Researcher: The target is UPF0235 protein TRIP_B170079 from Desulfatiglans, or possibly one domain of it: MKRSEATPSTILRIKVIPRSSCNQLAGVEGGLLKIKLTAPPVDGKANKALCHFLADLFGKPQTAVTILNGEKGRLKTIRIAEMTSEKADRMIRESMEATR

The starting design is a 91-residue minibinder: NKEKKERRKKRIEEIKKKIEKVIAEAQEVIRELIRRGKISKEDLQIFSTYKENFAESSKNPEEWDEDEEEDFESLLEALERFLRRLRRLAQ

Folding the sequences together gives this model.
């Protein structure tokens, strides 16, 4: 039986490392995506930088990236619209290999 | 210093007890919502990520610092909001 036509999304676990020297994907450990951001964790600047970084990483508009929770913390749950988990995992791996 | 770390550890342990209580309450509501067909796969995935984040933050208590305390506080707030949403769905 064929799958439903519902638009896929993926849920990511992200740990932000703020006040870094550059914005970059720092690694993946146990399903947790670690992202360095230069922005300080004030006035939502780190959250804006995070969403912009993820949008660029996945080739998506910023409106496809939603912080589901963790707005104030470093550990965040993020939804990426119109993205399968398989494709997201592949793009993450390719991004880490390109920066090595 | 050692005294400041010990006070932080005690604050974190108190927050963790609250998180454990909210997780237990959310689990009970989720079982009811599953029985009634009122919970989405996405909501189940979100709850799973909160439990995984709790486990991740709970690692290495001797290394807990101000950033880790903030992570526990943020997780508690997220779980409390999530539980309130679940209870609204259950009404």
């Amino acid at each position: 039986m064929k799958r439903s036509e519902a638009t896929p999304s993926t849920i990511l676990r992200i740990k932000v490392i703020p006040r870094s020297s550059c914005n970059q994907l720092a690694g993946v450990e146990g399903g947790l995506l670690k992202i360095k951001l230069t922005a300080p964790p004030v006035d939502g600047k780190a959250n804006k930088a995070l969403c912009h970084f993820l949008a660029d990483l996945f080739g998506k508009p910023q409106t496809a990236v939603t912080i589901l929770n963790g707005e104030k913390g470093r550990l965040k749950t993020i939804r990426i619209a119109e993205m399968t988990s398989e494709k997201a995992d592949r793009m993450i791996r390719e991004s880490m290999e390109a920066t090595r | 210093n050692k005294e400041k770390k010990e006070r932080r550890k005690k604050r974190i342990e108190e927050i963790k007890k609250k998180i454990e209580k909210v997780i237990a309450e959310a689990q009970e509501v989720i079982r009811e919502l599953i029985r009634r067909g009122k919970i989405s796969k996405e909501d189940l995935q979100i709850f799973s990520t909160y439990k995984e984040n709790f486990a991740e933050s709970s690692k290495n208590p001797e290394e807990w610092d101000e950033d880790e305390e903030e992570d526990f506080e943020s997780l508690l707030e997220a779980l409390e909001r999530f539980l309130r949403r679940l209870r609204r769905l259950a009404q």

Where do they meet?

Modeller: The binder's second and third helices lie against target strands carrying I11, R13, K15, L32, L68, N69, L75, T77 and R79, and a loop running from G70 to R74. All structures and binding changes here are computed, with nothing measured at the bench. Each candidate is compared with the parent sequence, the best so far, and swaps are always in the binder.

Researcher: Take N53Q/S57R/D71P/E77K. N53 hydrogen-bonds to target R13 and touches L75, which S57 grazes. D71 holds target R74 by a salt bridge and a backbone hydrogen bond, while E77 has no steady partner.

Modeller: Predicted binding is much weaker, and no reliable pose emerges. Proline may disrupt the third helix, and added positive charge may repel this basic surface, but the swaps cannot be separated.

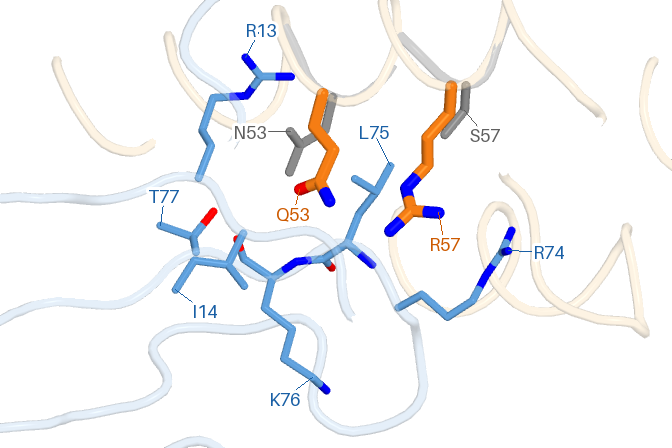
N53Q and S57R overlaid on the parent's pose near target R13 and L75, with old side chains gray, new ones orange and target residues blue. Throughout, dashed lines are the polar contacts of just the one model drawn; the text counts only contacts that most of the models share.

Researcher: What about N53T alone, changing that contact with target R13 and L75?

Modeller: Predicted affinity falls, and the binder's placement becomes uncertain. Threonine, branched close to the backbone, probably cannot reproduce the hydrogen bonding of asparagine's amide.

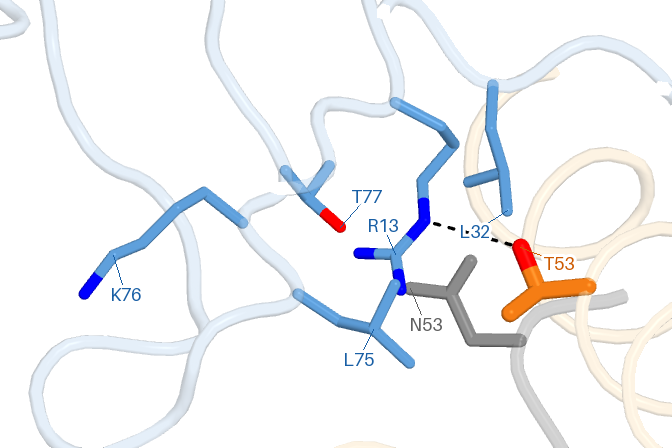
N53T beside target R13, L75 and T77.

Researcher: And I46K/E77D? I46 rests against target L68, and E77 has no lasting contact.

Modeller: The calculation strongly disfavors it and gives no dependable complex. A charge in place of a hydrophobic contact is the likelier cause, though neither swap appears alone.

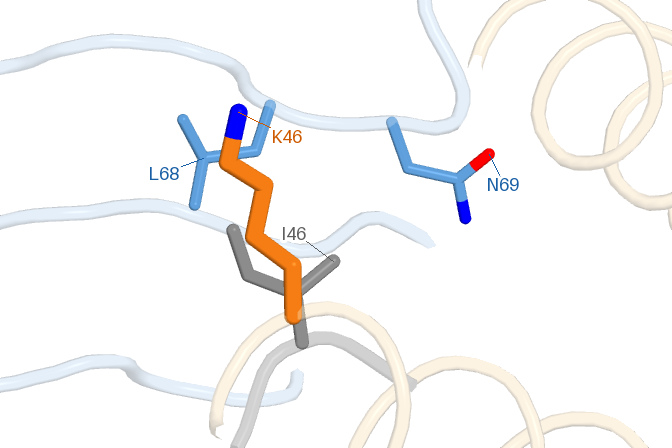
I46K near target L68 and N69.

Researcher: Y50 lies against target N69 and hydrogen-bonds to it. What does Y50Q do?

Modeller: It is predicted to strengthen binding and enters the parent sequence. Q50 only brushes target N69, while binder S74 gains contact with target K72. A slimmer side chain may let the helices settle better, but the contacts offer no clear explanation.

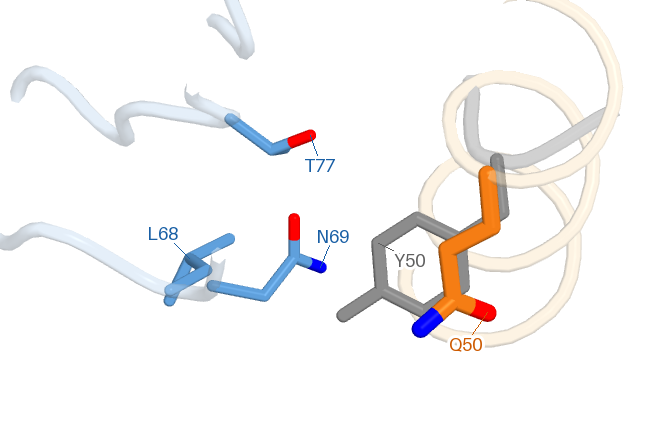
Y50Q with target L68, N69 and T77.

Researcher: How about E52G? E52 leans on target R13 and forms a salt bridge with it.

Modeller: The modelled interface deteriorates. G52 hydrogen-bonds to target R13 through its backbone, which in this setting may not make up for the lost charge pair and glycine's poor helix propensity.

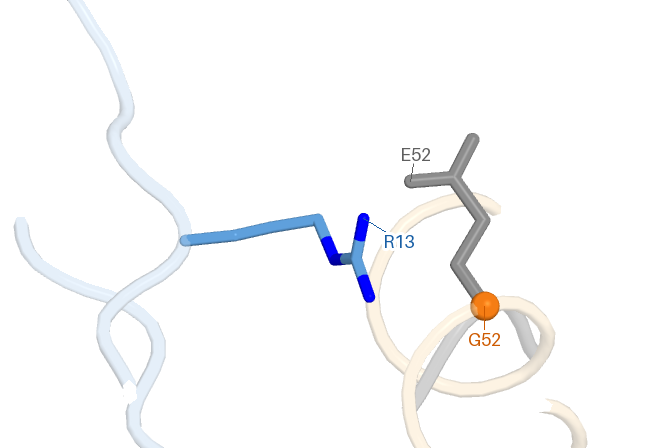
E52G next to target R13.

Researcher: Consider E52D/E56K. E52 has that salt bridge, and E56 touches target L32 and L75.

Modeller: Predicted affinity drops sharply, leaving no trustworthy pose. Aspartate has less reach, and lysine puts positive charge near target R13 and K15. Either could contribute.

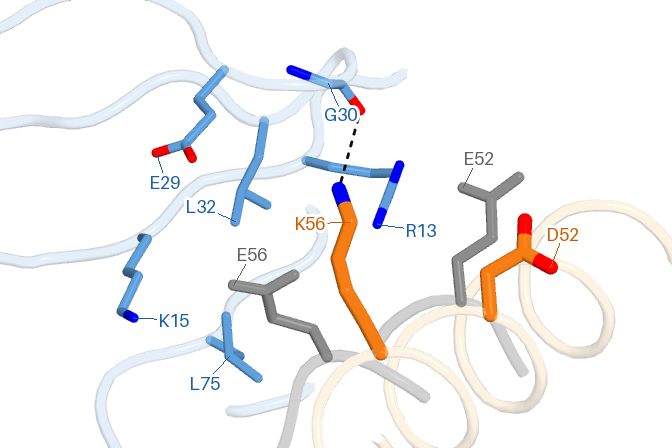
E52D and E56K near target R13, K15, L32 and L75.

Researcher: What of T49N/E56A/D71N/R81Q? T49 contacts target R13 and hydrogen-bonds to T77. E56 meets the two target leucines, D71 grips target R74, and R81 skims target L68 and N69.

Modeller: This is heavily disfavored by the calculation, which cannot place the binder with confidence. Removing two acids from a basic site is a plausible cause, although the other swaps may matter too.

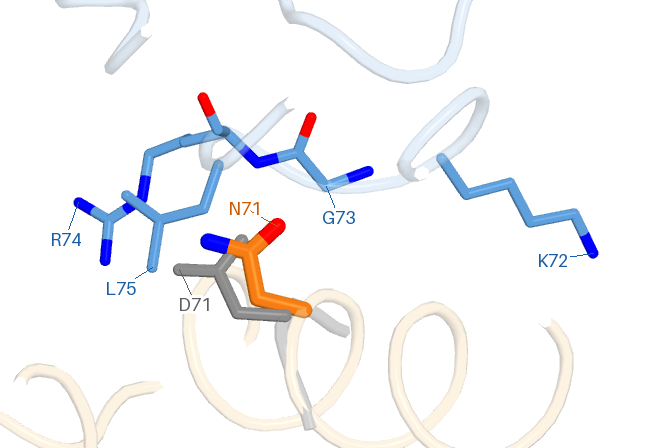
D71N superimposed on the parent's pose by target residues K72 to L75.

Researcher: Then E52Y/S57W, where E52 pairs with target R13 and S57 just reaches target L75?

Modeller: Binding is predicted to be far weaker, with no settled arrangement. Two large rings may crowd the second helix off the target's strands.

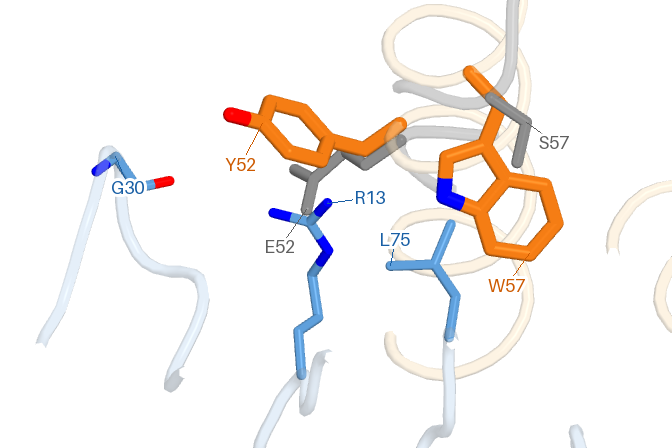
E52Y and S57W laid over the parent's pose near target R13, G30 and L75.

Researcher: What happens with E52G/E68D/E70D/F72H? E52 and E68 form salt bridges with target R13 and R74, respectively. E70 and F72 make no consistent contact.

Modeller: Predicted affinity rises substantially, and all four swaps carry forward. G52 again hydrogen-bonds to target R13 through its backbone, D68 keeps the bridge to target R74, D70 grazes target V42 and K72, and H72 has no steady partner. Since E52G alone was disfavored, the gain presumably depends on the third-helix swaps, alone or together with it. The contacts do not show how.

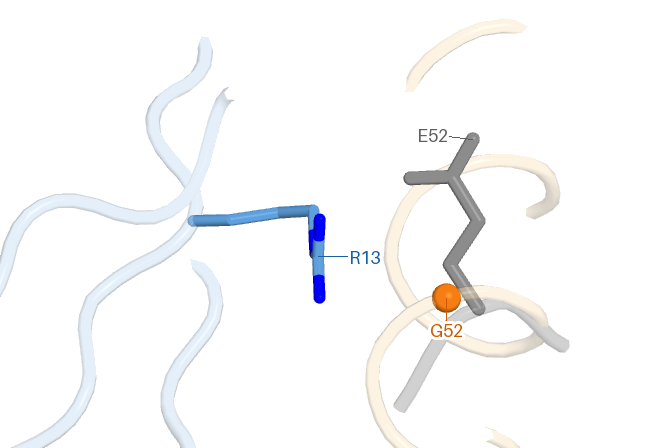
E52G and the neighboring target R13.

Researcher: And T49A/D67A? T49 touches target R13 and T77, hydrogen-bonding to the latter. D67 now forms a salt bridge with target R19 and lies against R74.

Modeller: The modelled interface improves, so both join the parent sequence. The alanines keep contact with target R13 and R74, respectively. Binder E42 gains packing with target R79, I46 with target I11, and N53 a hydrogen bond to the backbone of target K76. Binder D71 loses its salt bridge, and S74 its contact with target K72. Smaller side chains may allow a closer fit that outweighs those losses.

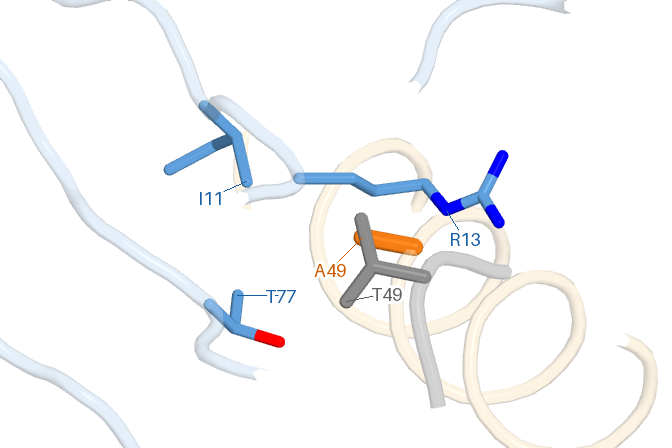
T49A among target I11, R13 and T77.

Researcher: How does S57A/F82L fare? S57 is at the fringe of target L75, and F82 has no regular target contact.

Modeller: Predicted binding is stronger, and the pair is kept. Neither position changes its own contacts, but binder Q45 now hydrogen-bonds to the backbone of target I11, and Q50 to target N69 and T77. The effect looks indirect, perhaps through helix stability or packing within the binder.

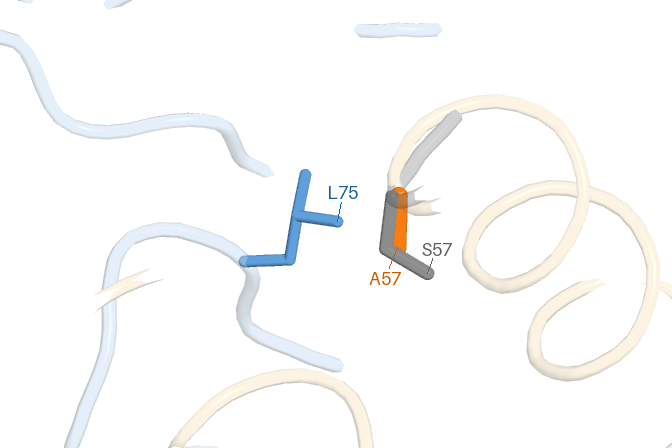
S57A beside target L75.

Researcher: Take E56K/A57V/D68N/D70N. E56 now pairs with target K15 as well as touching L32 and L75. A57 brushes target L75, D68 bridges to target R74, and D70 rests on target K72.

Modeller: The modelled interface deteriorates badly. V57 packs against target L75 and N70 still meets target K72, but both salt bridges vanish, along with binder N53's bond to the target K76 backbone. Lost charge complementarity is the likely reason.

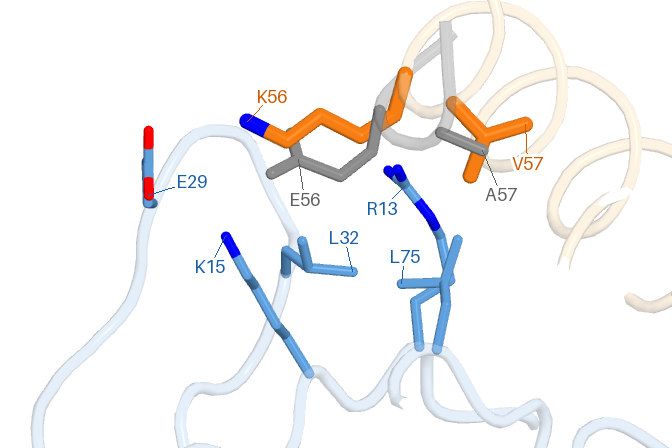
E56K and A57V near target K15, L32 and L75.

Researcher: What about Q45E/N53H/E56Q/D68N? Q45 bonds to the target I11 backbone, and N53 to target R13, T77 and the K76 backbone. E56 and D68 supply those same salt bridges.

Modeller: It is predicted to weaken binding greatly. E45 loses its hydrogen bond, H53 keeps those to target K76 and T77 but not R13, and both bridges go again. Binder Q50 also leaves target T77. Amides may be poor substitutes for these acids, though the blame could be shared.

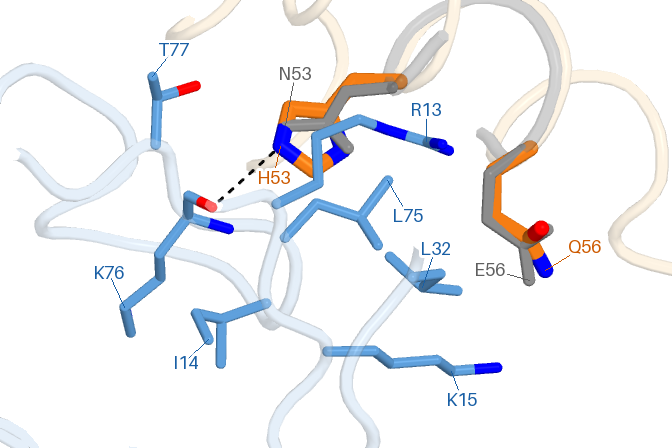
N53H and E56Q with target R13, K15, L75 and T77.

Researcher: And D68E/D71K? D68 pairs with target R74. D71 sits against target G73 and L75, hydrogen-bonding to the backbone of R74 and L75.

Modeller: Predicted affinity falls steeply. E68 has no steady partner, K71 only touches target L75, and binder D65 and A67 lose target R74. Glutamate at 68 made that bridge in the starting design, so lysine is the stronger suspect: it cannot accept hydrogen bonds from backbone NH groups as aspartate can.

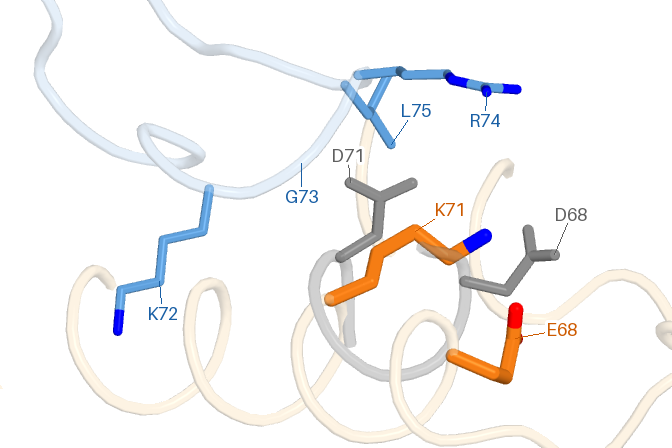
D68E and D71K along target K72, G73, R74 and L75.

Researcher: What does A49T/A57S give? A49 contacts target R13, and A57 lightly touches target L75.

Modeller: Restoring these starting residues is disfavored by the calculation. T49 adds contact with target T77 and S57 changes little, but binder Q45 and N53 lose their bonds to the target backbone, and Q50 its packing with target T77. Threonine's extra bulk may hold the helix away.

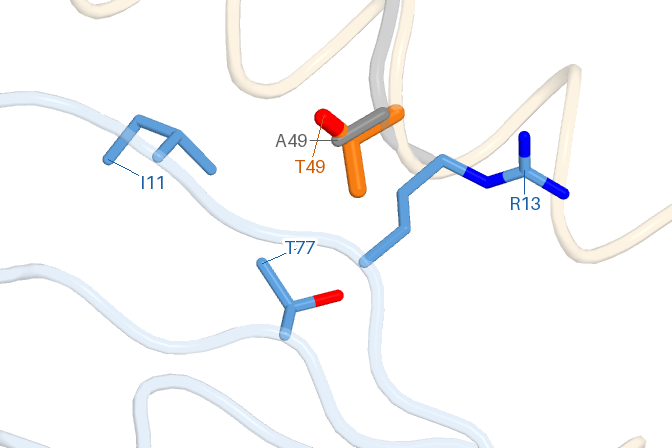
A49T near target I11, R13 and T77.

Researcher: How about I46V/D71Y? I46 spans target I11 and L68, and D71 bonds to the target loop's backbone.

Modeller: Predicted binding is weaker. V46 reaches only target I11. Y71 lies against target G70 and L75 without the backbone bonds, and binder D65, A67 and D68 all lose target R74. Shorter reach and a loosened hold on the loop may both count.

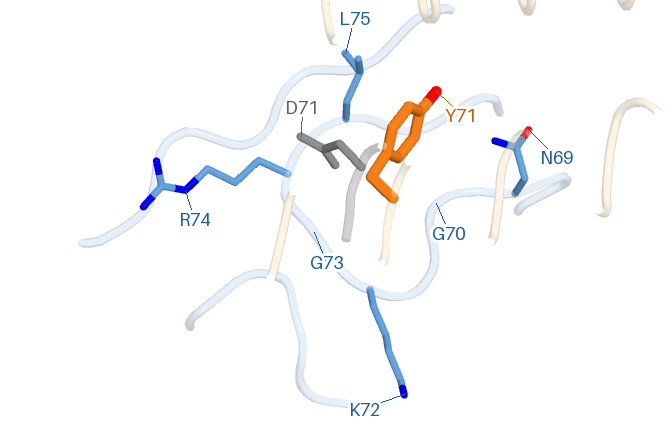
D71Y by target G70, R74 and L75.

Researcher: Consider A49E/N53W/D71E/R81W. A49 and N53 both meet target R13, and N53 also bonds to target K76 and T77. D71 holds the loop, and R81 hydrogen-bonds to the target L68 backbone.

Modeller: The calculation disfavors this by a wide margin and finds no convincing pose. Every swap adds bulk at a contact position, so crowding is plausible.

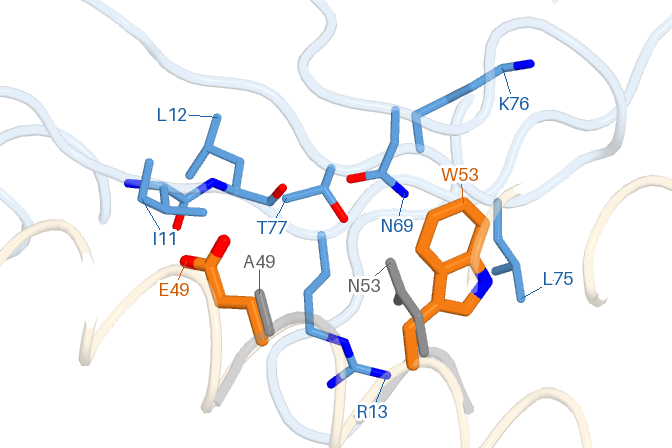
A49E and N53W overlaid on the parent's pose near target I11, R13, L75 and T77.

Researcher: And Q45K/A49N? Q45 touches target I11 and bonds to its backbone, while A49 sits against target R13.

Modeller: Predicted affinity falls. N49 keeps that contact, but K45 merely grazes target I11. Binder I46 loses target L68, and Q50 loses its bond to target N69 and packing with T77. The larger residues may displace the second helix.

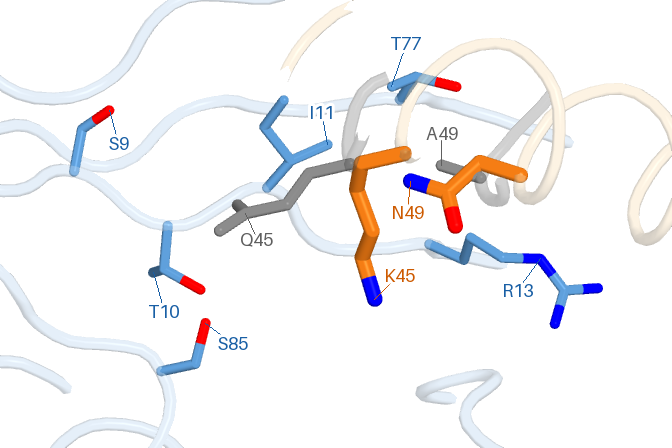
Q45K and A49N near target I11, R13 and T77.

Researcher: Which sequence comes out best overall?

Modeller: The one carrying T49A/Y50Q/E52G/S57A/D67A/E68D/E70D/F72H/F82L, with a confidently modelled interface and much stronger predicted binding than the start: NKEKKERRKKRIEEIKKKIEKVIAEAQEVIRELIRRGKISKEDLQIFSAQKGNFAEASKNPEEWDEADEDDHESLLEALERLLRRLRRLAQ

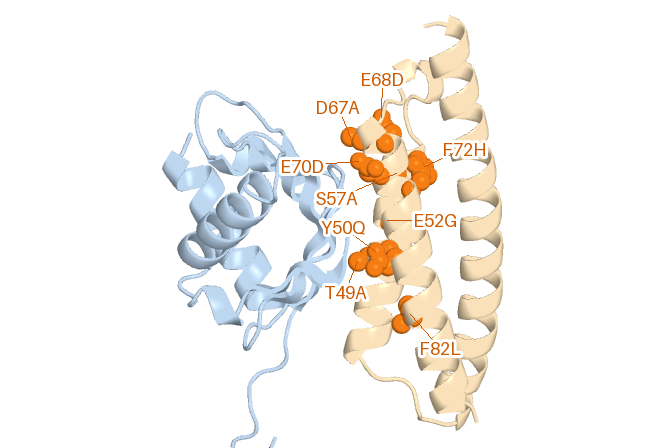
The final complex, with the target pale blue, the binder pale orange and side chains differing from the start as orange spheres.

Researcher: So what does this target want from a binder?

Modeller: The predictions favor a close-lying second helix, with isoleucine at 46 against target I11 and L68 and small residues at 49 and 57. Binder amides supply hydrogen bonds: Q45 to the target I11 backbone, Q50 to target N69 and T77, and N53 to target R13, K76 and T77. Glycine at 52 is favored only alongside other swaps.

Acids meet the basic residues: binder E42 faces target R79, E56 faces target K15, and D65 and D68 face target R74. Binder D71 holds that loop's backbone.

The calculation disfavors candidates that put lysine at 45, 46, 56 or 71, neutralize the acids at 56 and 68, replace N53 or D71, or crowd the second helix with large rings. Most of that evidence comes from combined swaps, so it is firmer about these patterns than about any single residue.